# Side-chain replacements in a nanobody designed against a DUF1579 protein

Target, a DUF1579 domain-containing protein from Gammaproteobacteria: MRSRSMLLTSAPLLALCLYSGAAVADLKVLDLFIGSWDIDAETLQPTPGTAHYSERYDWVLDGKFLRGETGRKADGSQDIVFGTYDAQADGYTFWIFSSSGSFIYLPPGSWDERRRIMEWRNPKGFDLNYYSSCRFPDRDNRYCDLIMKDWKGQVILELKWHAMRRAD

Starting nanobody (VHH): EVQLLESGGGEVQPGGSLRLSCAASGFTFPIYQMSWYRQAPGKQREWVSEINLNGFINYAESVKGRFTISRDNAKNTLYLQMSSLRAEDTAVYYCAKGKSIFLFGEDIHWGQGTLVTVKP

Co-folded model of the target and the binder:
């Protein structure tokens, strides 16, 4: 008679629960950033302005982190960026270090695969509310923005930028 | 238009204390690194301390342990608490607005300065 199919050696659910493939796949989402880019940036508030510069991302530290660098911008400034996936928070986190002497920490942000949007919000306890997102319509383009509001909800900073991947 | 107005300078005996303030207006104060500089007679302006938008602080070695920088973002005000003052701390002290990591093409802006005199 039929003894049980209690022994299901091909139980995909159990195999899925036992391996960390999802965590590896989540880190690999950051391949979206890898390579060299030309950036066209625009400030909308507080004072309108534009900037054009280059940016390059590579995997570093045994593939555990992105490292990004900008070229020198017209005002002489430059940034170095690190990014990774935080499995505990299920989110993508970044540190941006600037030649201005400041740095920014972006707490783990979310990735929406269907919309191809990555989003970040201010840390808890930060004095200002901000929202930033990047949309990746294809592998060669990203369109990003940042809006920051004061405690009254007034927009006090608004930026946008388009990064276009270099052919190489 | 950016304005930085320092106050709190004056004469003090060695070992004394002073608190400097810098009232800021005309820019989005919370997103900027803010700094104190000083210039003694006949010398180059030198960096004293800085505090970034995240609240991280650095000091020049010559003032470490004696000076404390702080900021109040609700009041758009930068502070420098100076203690254990020495004759070599005599200088005009300047508040400075640095560049923002978020904005492009901005120059450093300086206040008018406030004089601190530590008597010999």
């Amino acid at each position: 008679m039929r003894s049980r199919s209690m022994l299901l050696t091909s139980a995909p659910l159990l195999a899925l629960c036992l391996y960390s493939g999802a965590a590896v796949a989540d880190l690999k989402v950051l391949d979206l950033f890898i390579g060299s880019w030309d950036i066209d940036a625009e400030t909308l508030q507080p004072t309108p302005g534009t900037a054009h510069y280059s940016e390059r991302y590579d995997w570093v530290l045994d593939g555990k982190f992105l490292r990004g660098e900008t070229g020198r911008k017209a005002d002489g400034s430059q940034d170095i960026v690190f990014g990774t996936y935080d499995a505990q928070a299920d989110g993508y986190t970044f540190w941006i270090f600037s030649s201005s002497g400041s740095f920014i920490y972006l707490p783990p942000g979310s990735w929406d695969e269907r919309r191809r949007i990555m989003e970040w919000r201010n840390p808890k306890g930060f004095d200002l509310n901000y929202y930033s997102s990047c949309r990746f319509p294809d592998r060669d383009n990203r369109y990003c923005d940042l809006i920051m509001k004061d405690w009254k909800g007034q927009v006090i900073l608004e930026l946008k930028w388009h990064a276009m991947r270099r052919a190489d | 238009e950016v304005q930085l107005l320092e106050s709190g300078g004056g004469e003090v005996q060695p070992g004394g204390s002073l608190r400097l303030s810098c009232a800021a207006s005309g820019f989005t104060f919370p997103i900027y690194q803010m700094s104190w500089y000083r210039q003694a007679p006949g010398k180059q302006r030198e960096w004293v301390s800085e505090i970034n938008l995240n609240g991280f602080i650095n000091y020049a070695e010559s003032v470490k342990g004696r000076f404390t920088i702080s900021r109040d973002n609700a009041k758009n005000t930068l502070y420098l608490q100076m203690s254990s003052l020495r004759a070599e701390d005599t200088a005009v002290y300047y508040c400075a607005k640095g560049k923002s990591i978020f904005l492009f093409g901005e120059d450093i802006h300086w206040g008018q300065g406030t004089l601190v005199t530590v008597k010999p």

Numbering is sequential along each chain, with no antibody scheme. The target site combines hydrophobic strand residues, including Phe103, Ile104, Leu146, Met148, Leu157 and Leu159, with loops bearing the charged Lys73, Asp75 and Asp127. All three of the binder's CDR loops touch the target.

Structures and binding outcomes alike are computed, and none has been measured. Each trial modifies the parent, meaning the best design so far, and is compared with it.

## Pro30 to Asn

Predicted affinity for the Pro30 to Asn variant goes down. In CDR1, Pro30 rests against target Leu128, whereas the variant has no reliable pose. A flexible, polar residue may sacrifice both that nonpolar contact and the loop's shape.

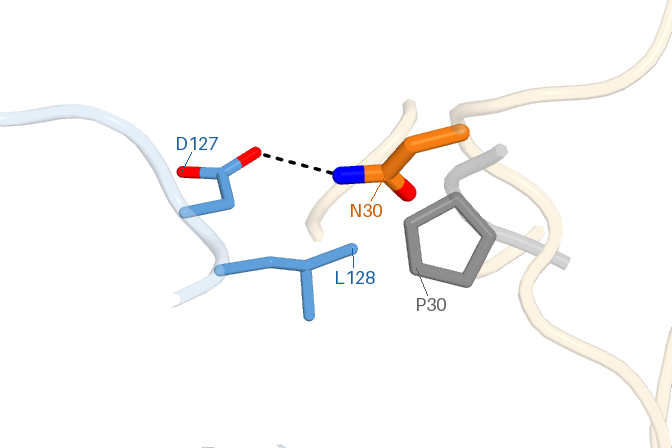
Binder Pro30 to Asn near target Asp127 and Leu128, with the old side chain gray, the new one orange and target residues blue. Throughout, dashed lines are the polar contacts of just the one model drawn; the text follows the consensus of the predictions, so the two can differ.

## Asn54 to Ile and Leu103 to Asp

Against the parent, Asn54 to Ile with Leu103 to Asp ranks lower for predicted binding. Asn54 in CDR2 touches target Phe103, and Leu103 in CDR3 meets target Thr43, Pro46 and Leu157. The variant cannot be placed confidently. A carboxylate on that largely nonpolar patch is a plausible cost, although neither replacement is isolated.

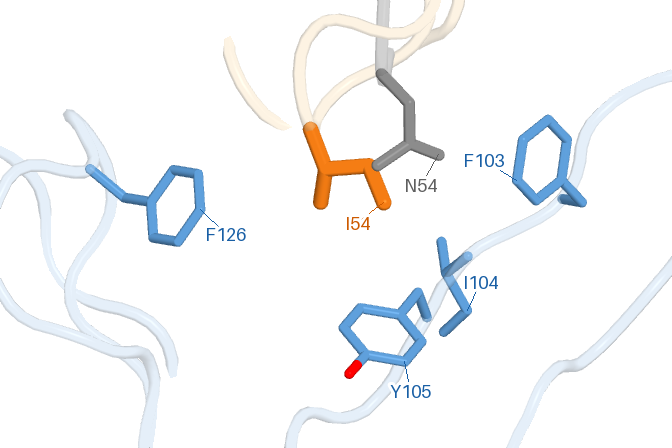
Binder Asn54 to Ile near target Phe103, Ile104 and Tyr105.

## Phe102 to Leu and Phe104 to Pro

The variant combining Phe102 to Leu and Phe104 to Pro is expected to bind less strongly. In CDR3, Phe102 covers target Ile104, Leu146, Met148, Leu157 and Leu159, while Phe104 meets target Ala41, Ala51 and Tyr53. No dependable pose remains, perhaps because both side chains shrink and proline constrains the backbone.

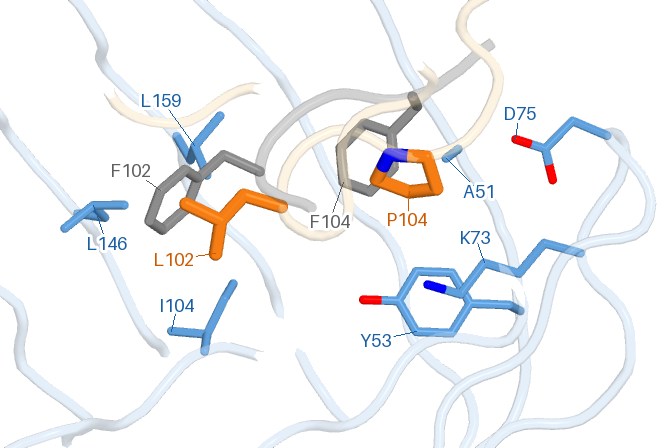
Binder Phe102 to Leu and Phe104 to Pro near target Ala51, Tyr53, Ile104 and Leu146.

## Leu53 to Phe and Phe102 to Pro

Predicted affinity falls with Leu53 to Phe and Phe102 to Pro. In the parent, Leu53 of CDR2 lies against target Ser102 and Ile104, and Phe102 covers the hydrophobic strands. The variant's placement is uncertain. Proline is unlikely to match the ring's coverage, and extra bulk at position 53 may also interfere.

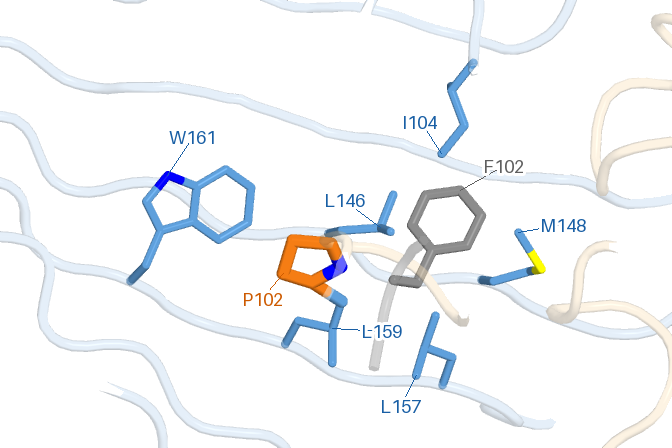
Binder Phe102 to Pro near target Ile104, Leu146, Met148 and Leu157.

## Ile101 to Leu and Leu103 to Asn

Compared with the parent, Ile101 to Leu with Leu103 to Asn ranks lower for modelled binding. Ile101 in CDR3 contacts target Ile96, Ser98 and Ile104, and Leu103 covers the patch around target Pro46. The variant yields no trustworthy pose; altered branching, added polarity or both could be responsible.

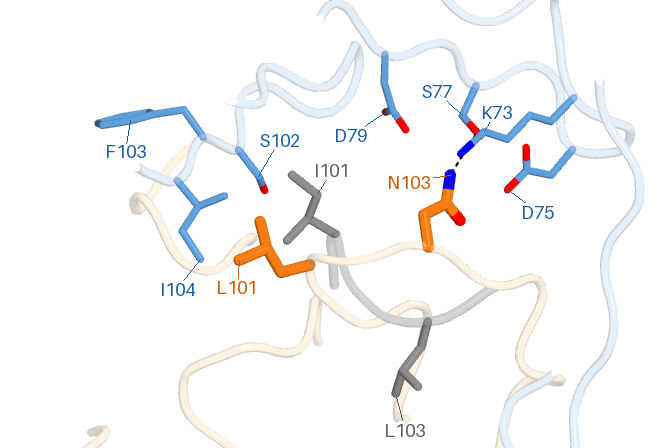
Binder Ile101 to Leu and Leu103 to Asn near target Asp75, Phe103 and Ile104.

## Ile31 to Phe

The Ile31 to Phe variant is predicted to bind less strongly. Ile31 in CDR1 sits against target Met148 and Leu157, but phenylalanine gives no reliable placement. Both are hydrophobic, so size or shape is the likely difficulty. The starting design remains the parent.

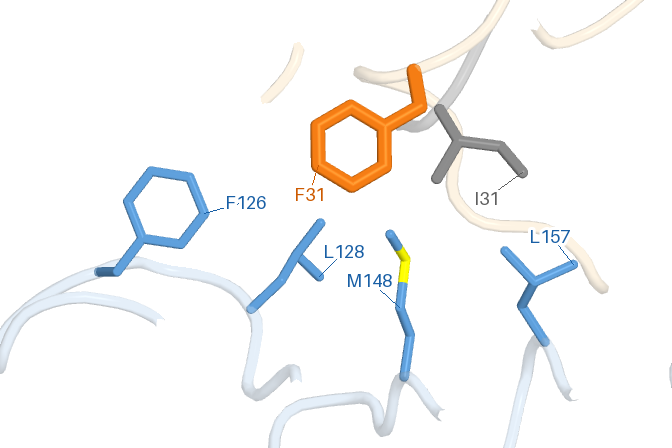
Binder Ile31 to Phe near target Leu128, Met148 and Leu157.

## Gly55 to Lys

Predicted affinity for the Gly55 to Lys variant goes up. Gly55 in CDR2 has no persistent target contact, whereas lysine forms a salt bridge with target Asp127. Its long, positive side chain appears to supply the reach and charge that suit this acidic loop residue. The variant becomes the parent.

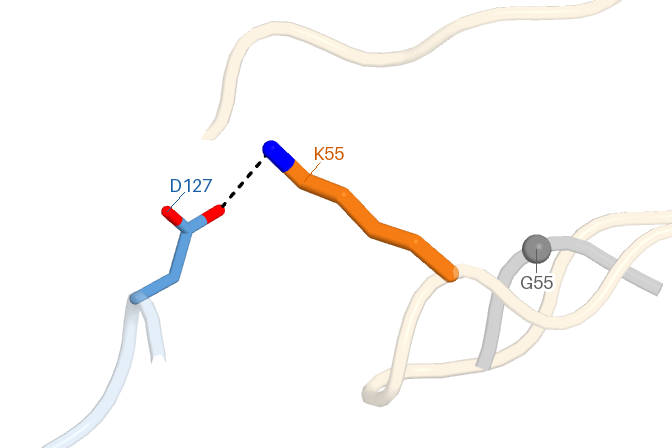
Binder Gly55 to Lys near target Asp127.

## Asn58 to Arg and Phe104 to Leu

Benchmarked against the parent, Asn58 to Arg with Phe104 to Leu ranks far higher for predicted binding. Position 58 in CDR2 makes no steady target contact with either side chain. Phe104 touches target Ala41 and Ala51, while Leu104 settles against target Ala51, Lys73 and Asp75. Elsewhere, binder Ile31 loses target Met148, and binder Leu103 loses target Leu157.

Leucine may fit better beside the target loop, but a contribution from Arg58 cannot be excluded. Both replacements are carried forward.

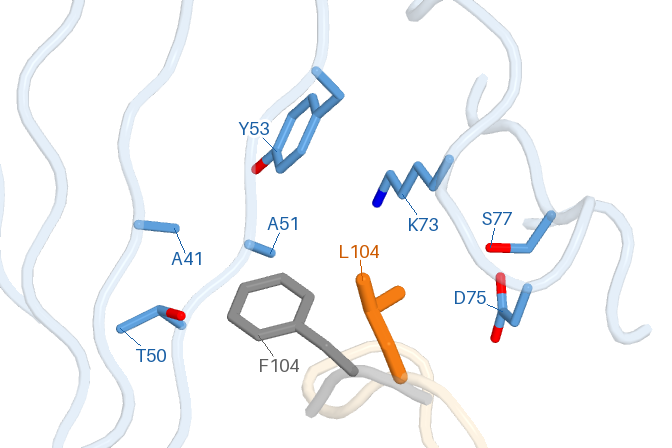
Binder Phe104 to Leu near target Ala41, Ala51, Lys73 and Asp75.

## Ile31 to Val

The Ile31 to Val variant is expected to bind less strongly. The shorter side chain trades target Leu157 for Met148, and binder Asn52 loses its hydrogen bond to the target Phe103 backbone. However, binder Thr28 and Lys99 gain hydrogen bonds to the target backbone, and binder Leu103 regains target Leu157. These mixed changes do not clearly explain the decline.

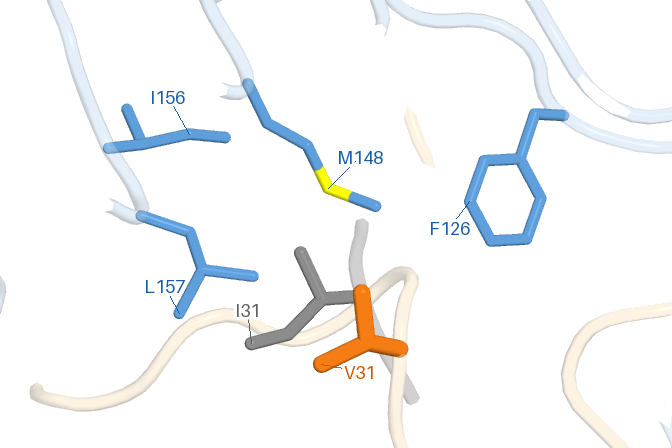
Binder Ile31 to Val near target Met148, Ile156 and Leu157.

## Leu104 to Arg

Predicted affinity drops sharply with Leu104 to Arg. Leucine lies against target Ala51, Lys73 and Asp75. Arginine keeps the Asp75 contact and forms a salt bridge with target Asp79, but brings positive charge close to Lys73. Contacts also rearrange across the binder's CDRs. Repulsion and lost packing plausibly outweigh the new salt bridge.

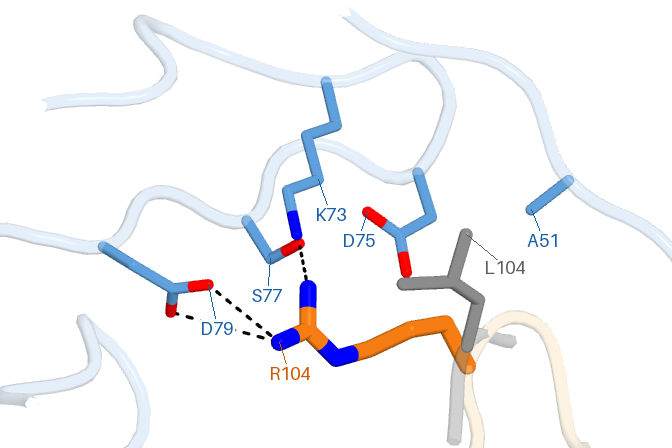
Binder Leu104 to Arg near target Lys73, Asp75 and Asp79.

## Asn54 to Gln and Phe56 to Met

Relative to the parent, Asn54 to Gln with Phe56 to Met ranks higher for computed binding. Gln54 preserves asparagine's hydrogen bond to the target Tyr105 backbone and adds packing against target Ile104. Met56, also in CDR2, touches target Phe103 as its predecessor does. Glutamine's extra methylene may help, though the two effects are not separated. Both replacements enter the parent.

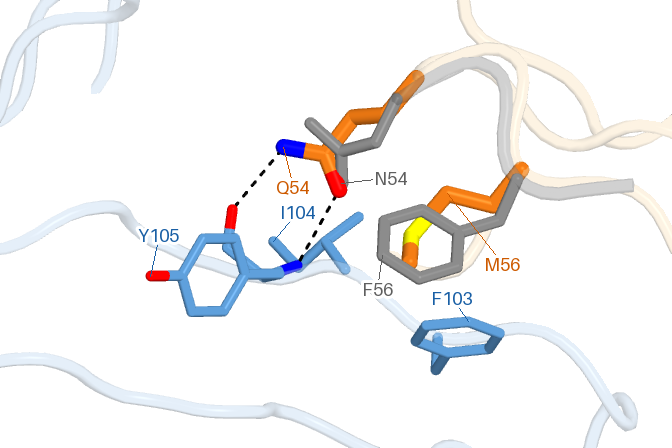
Binder Asn54 to Gln and Phe56 to Met near target Phe103, Ile104 and Tyr105.

## Asn52 to Phe and Phe102 to Tyr

With Asn52 to Phe and Phe102 to Tyr, the nanobody is predicted to bind far less strongly. Asn52 in CDR2 hydrogen-bonds to the target Phe103 backbone, whereas Phe52 only grazes that strand. Tyr102 keeps most of the original ring's contacts but loses target Leu159. The pose shifts, costing binder Gln33 its packing against target Ser102 and binder Gln54 its contacts with target Ile104 and Tyr105. The missing hydrogen bond and a hydroxyl among nonpolar residues could each contribute.

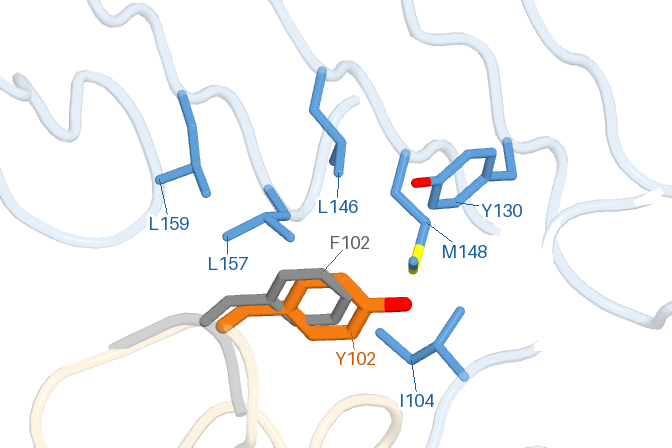
Binder Phe102 to Tyr near target Leu146, Met148 and Leu159.

## Phe102 to Met

Predicted affinity for the Phe102 to Met variant goes down. Methionine reaches the same hydrophobic target residues, so the contacts alone do not account for this. A broad, rigid ring may fill the space better than a flexible chain.

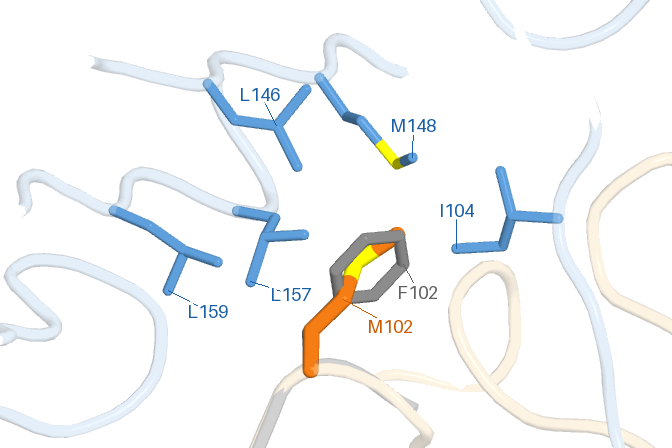
Binder Phe102 to Met near target Ile104, Leu146, Met148, Leu157 and Leu159.

## Gln54 to Trp and Phe102 to Asp

Against the parent, Gln54 to Trp with Phe102 to Asp ranks far lower for predicted binding. Gln54 engages target Ile104 and Tyr105, and Phe102 covers the hydrophobic strands, but the variant finds no convincing pose. Burying aspartate there is probably costly, and tryptophan may crowd CDR2.

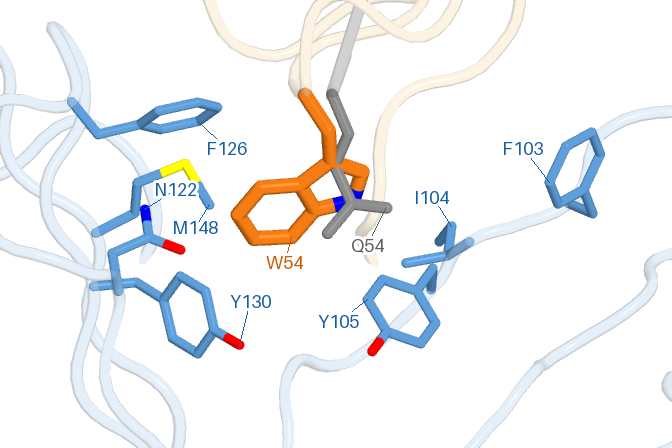
Binder Gln54 to Trp near target Ile104, Tyr105 and Phe126.

## Ile31 to Tyr and Gln54 to Leu

The variant carrying Ile31 to Tyr and Gln54 to Leu is expected to bind much less strongly. The parent's Ile31 contacts target Ile156 and Leu157; the variant cannot be positioned reliably. Tyrosine may be too bulky, and leucine's side chain cannot reproduce glutamine's hydrogen bond to target Tyr105.

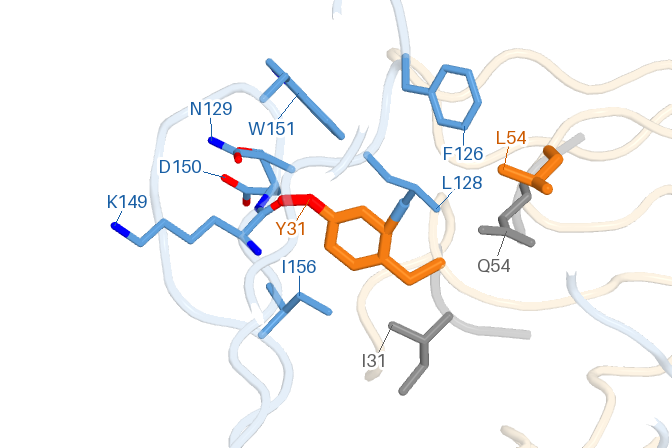
Binder Ile31 to Tyr and Gln54 to Leu near target Phe126, Leu128, Trp151 and Ile156.

## Phe102 to Leu

Predicted affinity declines with Phe102 to Leu alone. Leucine retains target Ile104, Met148, Leu157 and Leu159 but no longer reaches Leu146. Together with the methionine result, this suggests that the ring's size and shape matter as well as its hydrophobicity.

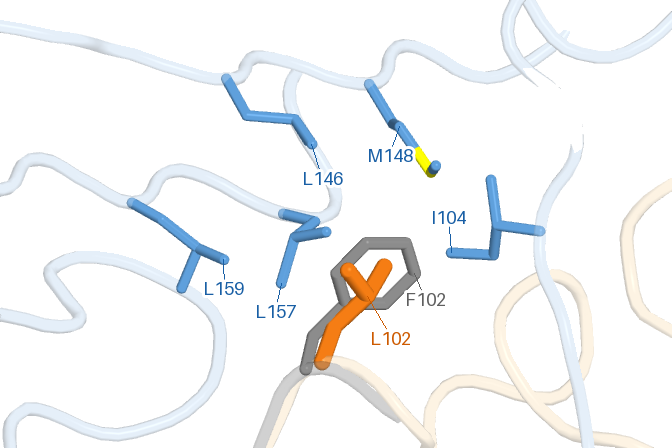
Binder Phe102 to Leu near target Ile104, Leu146 and Leu159.

## The resulting design

The best design carries Asn54 to Gln, Gly55 to Lys, Phe56 to Met, Asn58 to Arg and Phe104 to Leu. It ranks far above the start for predicted binding, and its interface is modelled with confidence.

Final sequence: EVQLLESGGGEVQPGGSLRLSCAASGFTFPIYQMSWYRQAPGKQREWVSEINLQKMIRYAESVKGRFTISRDNAKNTLYLQMSSLRAEDTAVYYCAKGKSIFLLGEDIHWGQGTLVTVKP

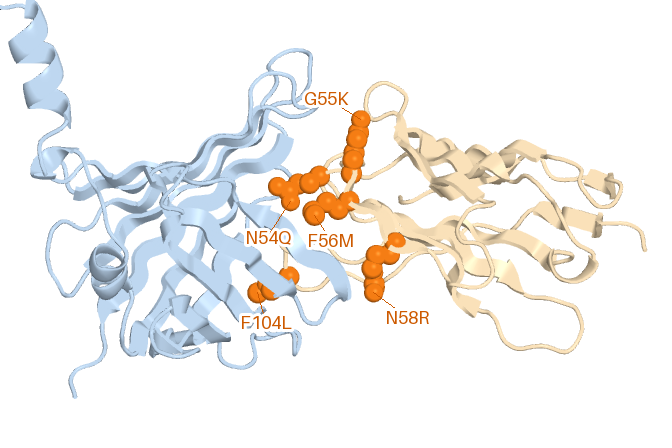
The final complex, with the target pale blue, the binder pale orange and side chains that differ from the start as orange spheres.

## What the target wants from a binder

The predictions favor a hydrophobic CDR3. Phe102 spans the target's nonpolar strands and outranks methionine and leucine, flanked by Ile101 against target Ile96 and Leu103 against target Pro46. Binder position 104 suits a compact, uncharged leucine beside target Lys73. In CDR1, Pro30 is preferred to asparagine, and Ile31 to both valine and phenylalanine.

In CDR2, the predictions favor amides at positions 52 and 54 that hydrogen-bond to the target backbone, nonpolar Leu53 and Met56 against target Ile104 and Phe103, and a positive Lys55 paired with target Asp127. Of the retained replacements, only Lys55 is tested alone.

The predictions argue against arginine near target Lys73, aromatic rings at binder position 31 and smaller side chains at 102. Less directly, the paired replacements also discourage polar or charged groups at binder positions 102 and 103, and hydrophobic substitutes for the amides at 52 and 54.